Editing a minibinder against a DUF424 family protein

An isoleucine near the C terminus of the target, a DUF424 family protein from the TACK group of archaea, offers a binder both a hydrophobic side chain to lean on and a strand backbone to hydrogen-bond with. The starting minibinder covers it and the surrounding surface mainly with helices 3 and 4. All structures and binding effects here are computed predictions, not experimental measurements.

Target sequence: MACDEASRKQGFYVKVHCANDQVLVAACDAELLGKAIRTKGGLDIYVSERFYGGSLMTPEDALEAMKSATSLNLMGNRIVNLALSSKIGHPDSVMVVGGVAHLILIHV

Starting binder sequence: SDLFEEFERKIAKLSKNEEAVDAATEVIEKFAASKGLDPKKYVDKFAANVSILKGYGQLDKRTIRSSFKSLLLSIQQ

That isoleucine is target I106, with target I104 and V108 nearby. Binder helix 3 runs from target V108 past Q22 toward H17, R50 and F51, while helix 4 also reaches target H102 and D92. Every edit is in the binder, and each mutant is built on and compared with the running best, initially the starting design.

1. According to the structural model, K45R/S67K/L73M leaves binding about the same. On helix 4, K67 gains hydrogen bonds to target N73 and the backbone of target L72 and L105, but M73 gives up leucine's packing against target H90 and D92. On helix 3, R45 adds contact with target Q22. Gains and losses may cancel, and the edits are dropped.

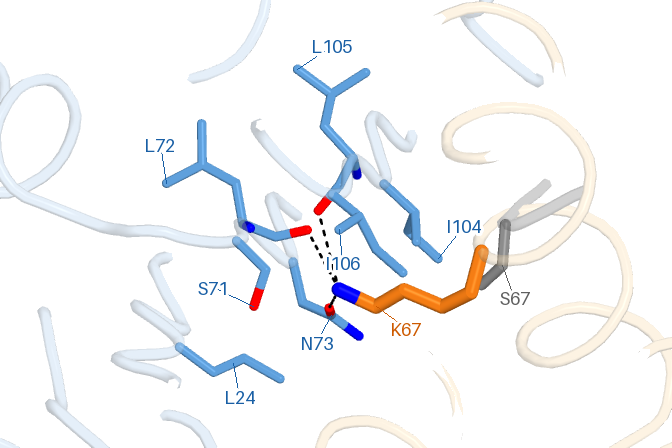
S67K, with the old side chain in gray, the new one in orange, and target residues including L72, N73 and L105 in blue. Each close-up shows one of several predicted models, with close polar atoms joined by dashes; the discussion ignores those that don't recur across predictions.

2. With Y56E introduced, the predicted affinity for the target rises. The tyrosine, at the end of helix 3, lies against target H17, R50 and F51 and hydrogen-bonds to the histidine. Glutamate keeps that bond and the contact with both rings, and it forms a salt bridge with target R50. Pairing opposite charges probably explains the gain, and this mutant becomes the running best.

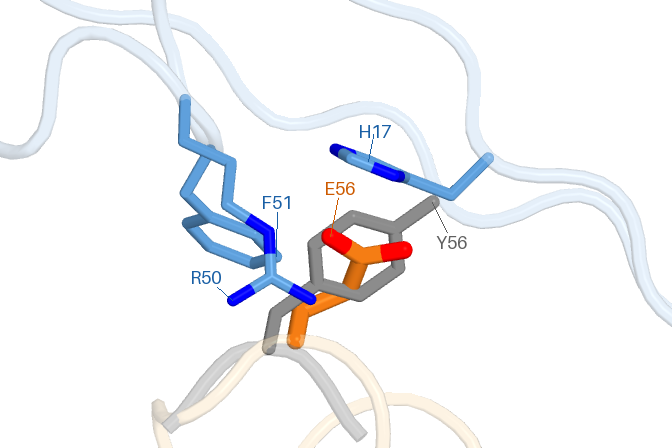
Y56E beside target H17, R50 and F51.

3. If S67A is made, the binder is expected to bind about equally well. Serine and alanine both only graze target I104 and I106, so the hydroxyl seems to contribute little. Serine stays.

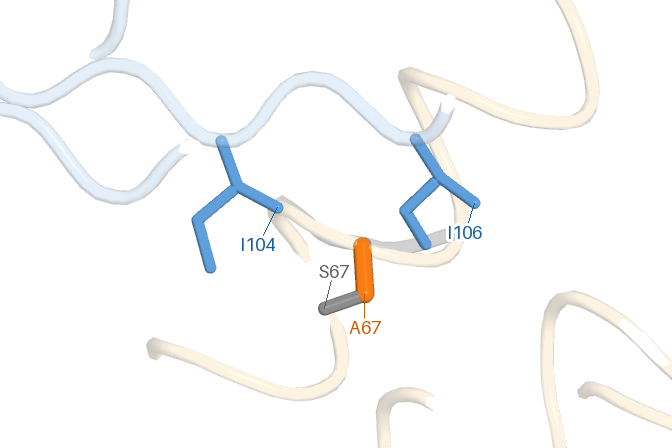
S67A beside target I104 and I106.

4. The model suggests that N49Q/Q58H/L71I leaves affinity far lower than before. Each new residue keeps its predecessor's partners: Q49 on helix 3 meets target S71 and I106, H58 in the loop meets target F51, and I71 on helix 4 meets target I106. These contacts do not explain so large a loss, and no single edit can be blamed. All are discarded.

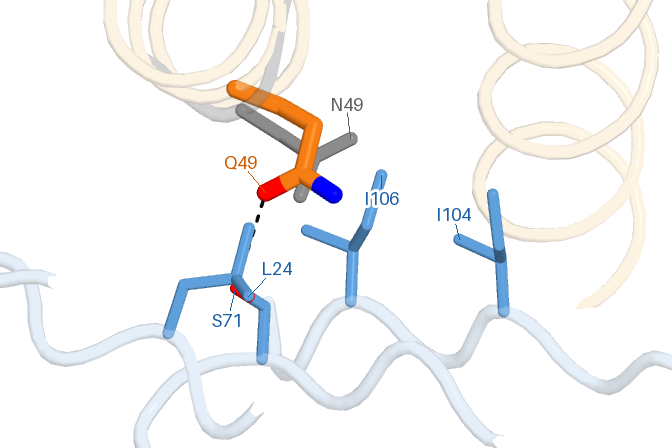
N49Q among target L24, S71, I104 and I106.

5. Q58V appears, in the model, to impair binding. Valine touches target F51 as glutamine does, so the contacts give no clear reason. A β-branched side chain may suit the loop between helices 3 and 4 less well in this particular design. Glutamine stays.

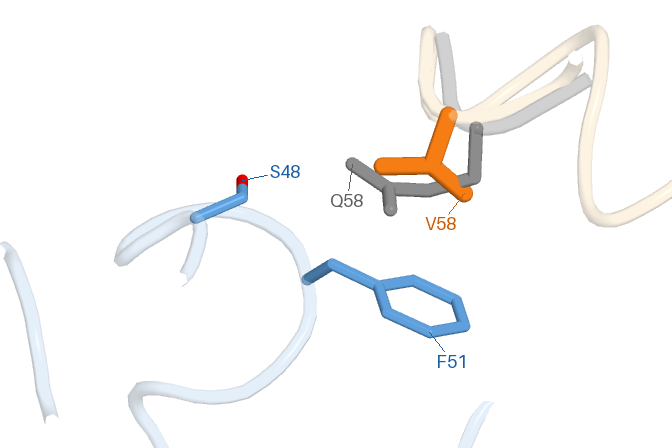
Q58V beside target S48 and F51.

6. In the A48F/Q58N/S74D mutant, the predicted interaction is greatly weakened. F48 on helix 3 spreads beyond target Q22 onto A19 and L24, while binder I52 loses target A19 and binder E56 loses its hydrogen bond to target H17. The shorter N58 nearly lets go of target F51, and D74 meets target H107. Crowding by the new ring is one possible cause, though it is not isolated. The running best stands.

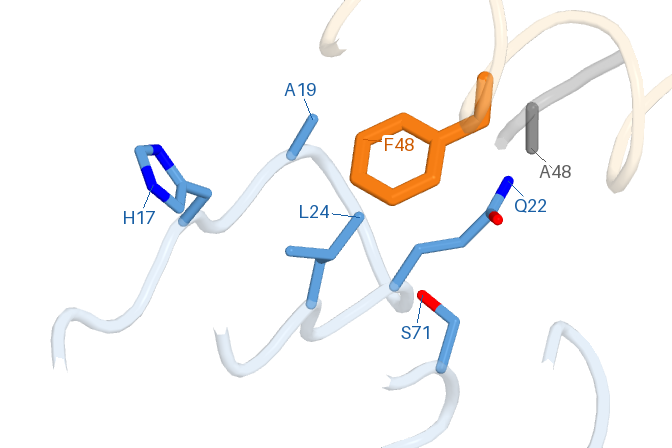
A48F among target H17, A19, Q22, L24 and S71.

7. According to the structural model, G55K leaves binding essentially unaffected. The backbone hydrogen bond from this helix 3 glycine to target R50 gives way to a glancing contact, and binder E56 loses its bond to target H17. Neither loss seems costly here, but the lysine is not kept.

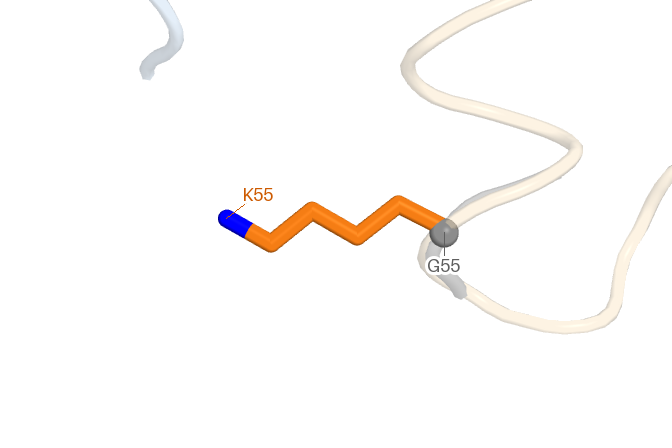
G55K, with no target residue near enough to be drawn.

8. With L71V introduced, the computed affinity holds steady. The smaller valine still rests on target I106, and binder S74 gains contact with target V108. A shorter hydrophobic side chain apparently suffices, though the running best keeps leucine.

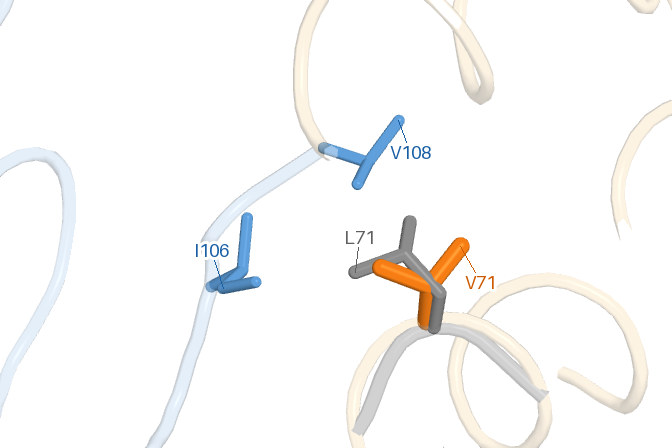
L71V beside target I106 and V108.

9. If N49V/R62Q/S66G is made, the binder is predicted to bind better. V49 gives up asparagine's hydrogen bond to target S71 and sets a wholly nonpolar side chain against target I106. On helix 4, Q62 keeps the hydrogen bond to target H102 while its packing shifts from target I45 to M95, and G66 largely withdraws from target I104. Binder K45 now touches target I106 and hydrogen-bonds to target Q22 and the H107 backbone. A better hydrophobic match or a small resettling of the helices could be responsible, but the credit belongs to the set. This mutant becomes the running best.

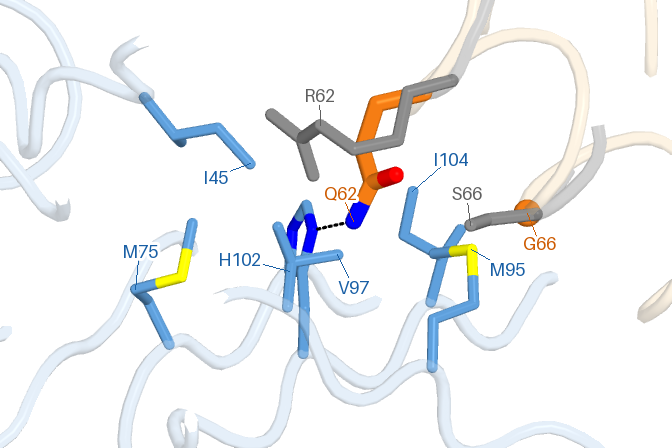
R62Q and S66G among target I45, M95, V97, H102 and I104.

10. The model suggests that K69R leaves affinity about where it was. Lysine on helix 4 hydrogen-bonds to the backbone of target D92, whereas arginine lies against target S93. The exchange conserves the positive charge and looks like an even trade, so lysine stays.

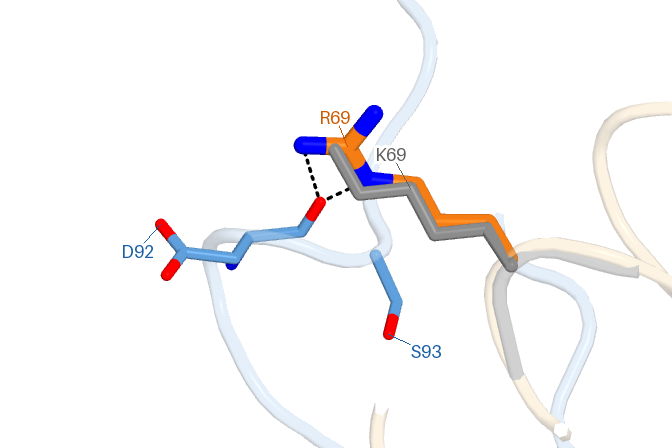
K69R beside target D92 and S93.

11. G55K, now made on the newer running best, appears to have no real effect on modelled binding. This time the hydrogen bond to target R50 survives. It uses the binder's backbone, and the lysine side chain finds no partner, which may be why it adds nothing. Glycine stays.

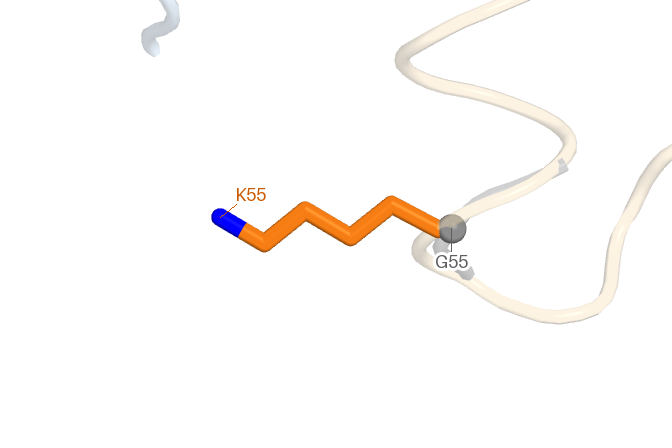
G55K, shown without target residues because none lies close enough.

12. In the E26D/K41R/L71M mutant, the predicted interaction is preserved. R41 on helix 3 adds a hydrogen bond to the backbone of target V108, and the flexible M71 reaches that valine as well as target I106. Position 26, on helix 2, has no lasting contact with either acid in place. The added contacts bring no net benefit, and the edits are dropped.

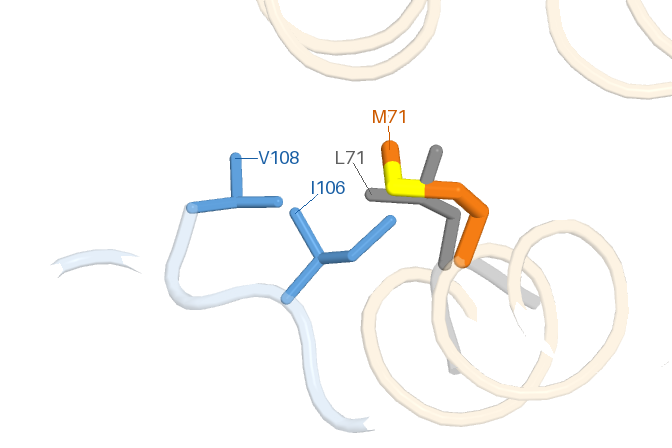
L71M beside target I106 and V108.

13. According to the structural model, L73V makes little difference to binding. Valine covers target H90, D92 and S93 just as leucine does, suggesting that this polar patch does not need the longer side chain. Leucine stays.

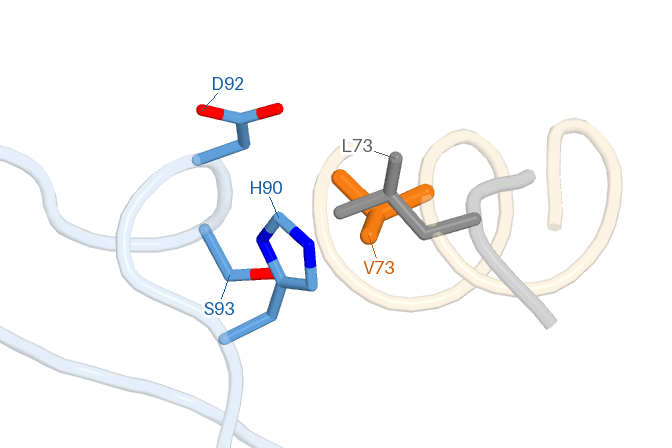
L73V beside target H90, D92 and S93.

14. With K41R introduced alone, the predicted affinity holds steady. Arginine keeps lysine's packing against target V108 and again hydrogen-bonds to its backbone. A bond at the very end of the target chain may do little more than replace one with water. The edit is not carried forward.

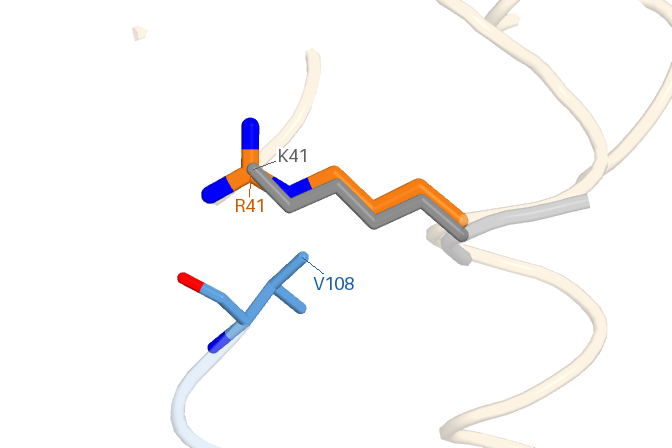
K41R beside target V108.

15. If S67A is made on this running best, the binder is again expected to bind about equally well. Either side chain only brushes target I104 and I106. Binder K45 loses its hydrogen bonds to target Q22 and H107 at no evident cost, which suggests they are dispensable. Serine stays.

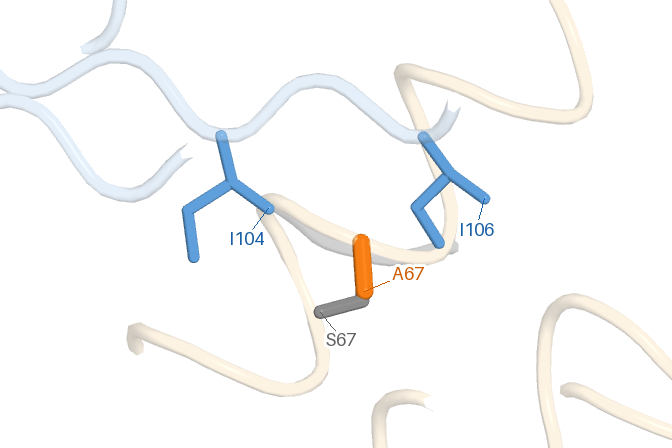
S67A near target I104 and I106.

16. The model suggests that L71M/L73V/S74A leaves affinity much as before. Along helix 4, M71 adds contact with target V108, V73 keeps target H90 and D92 but loses S93, and A74 remains as peripheral as the serine. This end of the helix seems tolerant of modest substitutions, and the running best is unchanged.

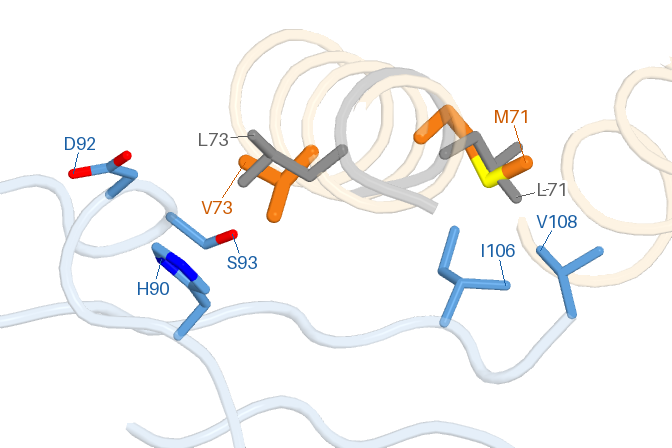
L73V and L71M with target H90, D92, S93, I106 and V108.

17. Q58V/K69R/L73V appears to have no net effect on predicted binding. V58 still meets target F51, R69 keeps the bond to the target D92 backbone, and contact with target S93 passes from binder position 73 to 69. The penalty that Q58V carries in mutant 5 does not show, perhaps because the background or the accompanying edits differ. None is kept.

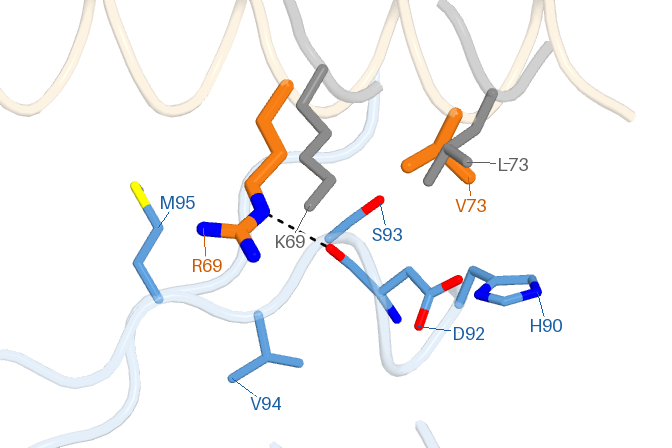
L73V and K69R with target H90, D92, S93, V94 and M95.

18. In the K45Y/Q62Y/L71F mutant, the modelled interaction is greatly weakened. Y45 lacks lysine's hydrogen bonds, Y62 spreads over target I45, M95, V97 and H102, and F71 extends from target I106 to V108. Meanwhile binder K41 and I52 lose their packing with target V108 and Q22, respectively, and binder G55 loses its bond to target R50. Since other mutants shed the K45 bonds harmlessly, a likelier cause is that the added bulk unseats helix 3, though no one ring can be singled out. The edits are discarded.

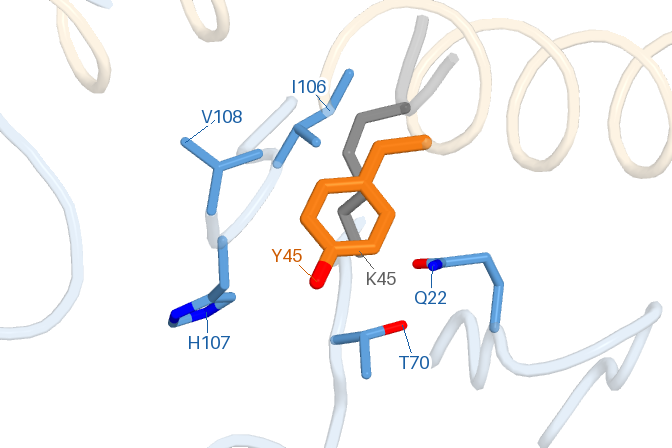
K45Y among target Q22, T70, I106, H107 and V108.

19. According to the structural model, K40D/K41R/Q58V leaves binding about the same. Position 40 on helix 3 has no stable target contact with either charge, R41 again bonds to the target V108 backbone, and V58 stays against target F51. The interface changes little, and the running best stands.

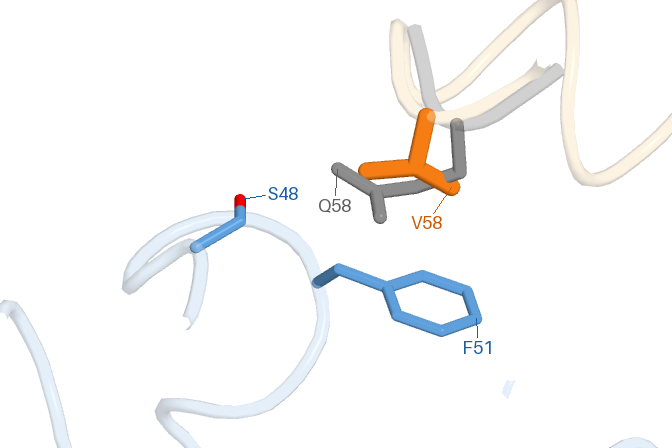
Q58V near target S48 and F51.

The best design overall is mutant 9, which carries N49V/Y56E/R62Q/S66G and is predicted to bind better than the starting design.

Final binder sequence: SDLFEEFERKIAKLSKNEEAVDAATEVIEKFAASKGLDPKKYVDKFAAVVSILKGEGQLDKQTIRGSFKSLLLSIQQ

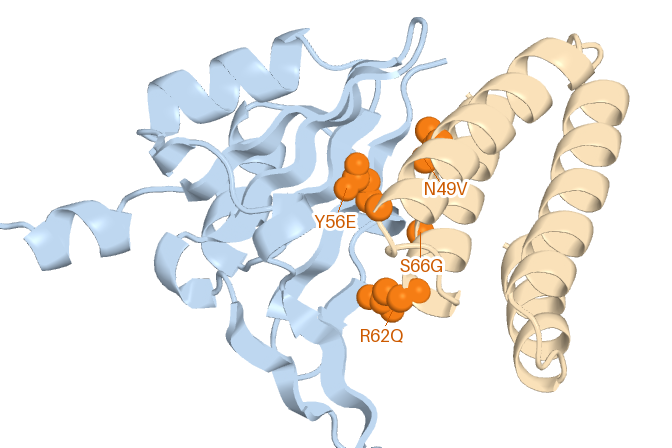
The final complex, with the target in pale blue, the binder in pale orange, and the side chains that differ from the start as orange spheres.

The predictions favor a binder that covers the target's strands with moderately sized, mostly nonpolar side chains. Binder V49 and L71 lie on target I106, binder I52 on target A19, Q22 and L24, and binder T63 on target I104, while binder S70 hydrogen-bonds to the target I106 backbone. Positions 52, 63 and 70 are never edited, so their value is inferred from contacts alone.

Around this core, the clearest preference is for glutamate at binder position 56, where it pairs with target R50 while touching target H17 and F51. Glutamine at 62, bonded to target H102, is favored as a set with valine at 49 and glycine at 66. Glutamine is the safest choice at 58, against target F51, although valine is tolerated in some combinations. Binder positions 41 and 69 accept lysine or arginine, and 71 and 73 accept leucine, valine or, alongside other edits, methionine.

The predictions argue against adding aromatic bulk along the contact face, since both mutants with new rings, at 48 or at 45, 62 and 71, fare far worse. Even the mild-looking N49Q/Q58H/L71I is a combination to avoid. Extra hydrogen bonds from positions 41 and 67 come with no predicted gain, so matching the target's charge and shape appears to matter more than accumulating contacts.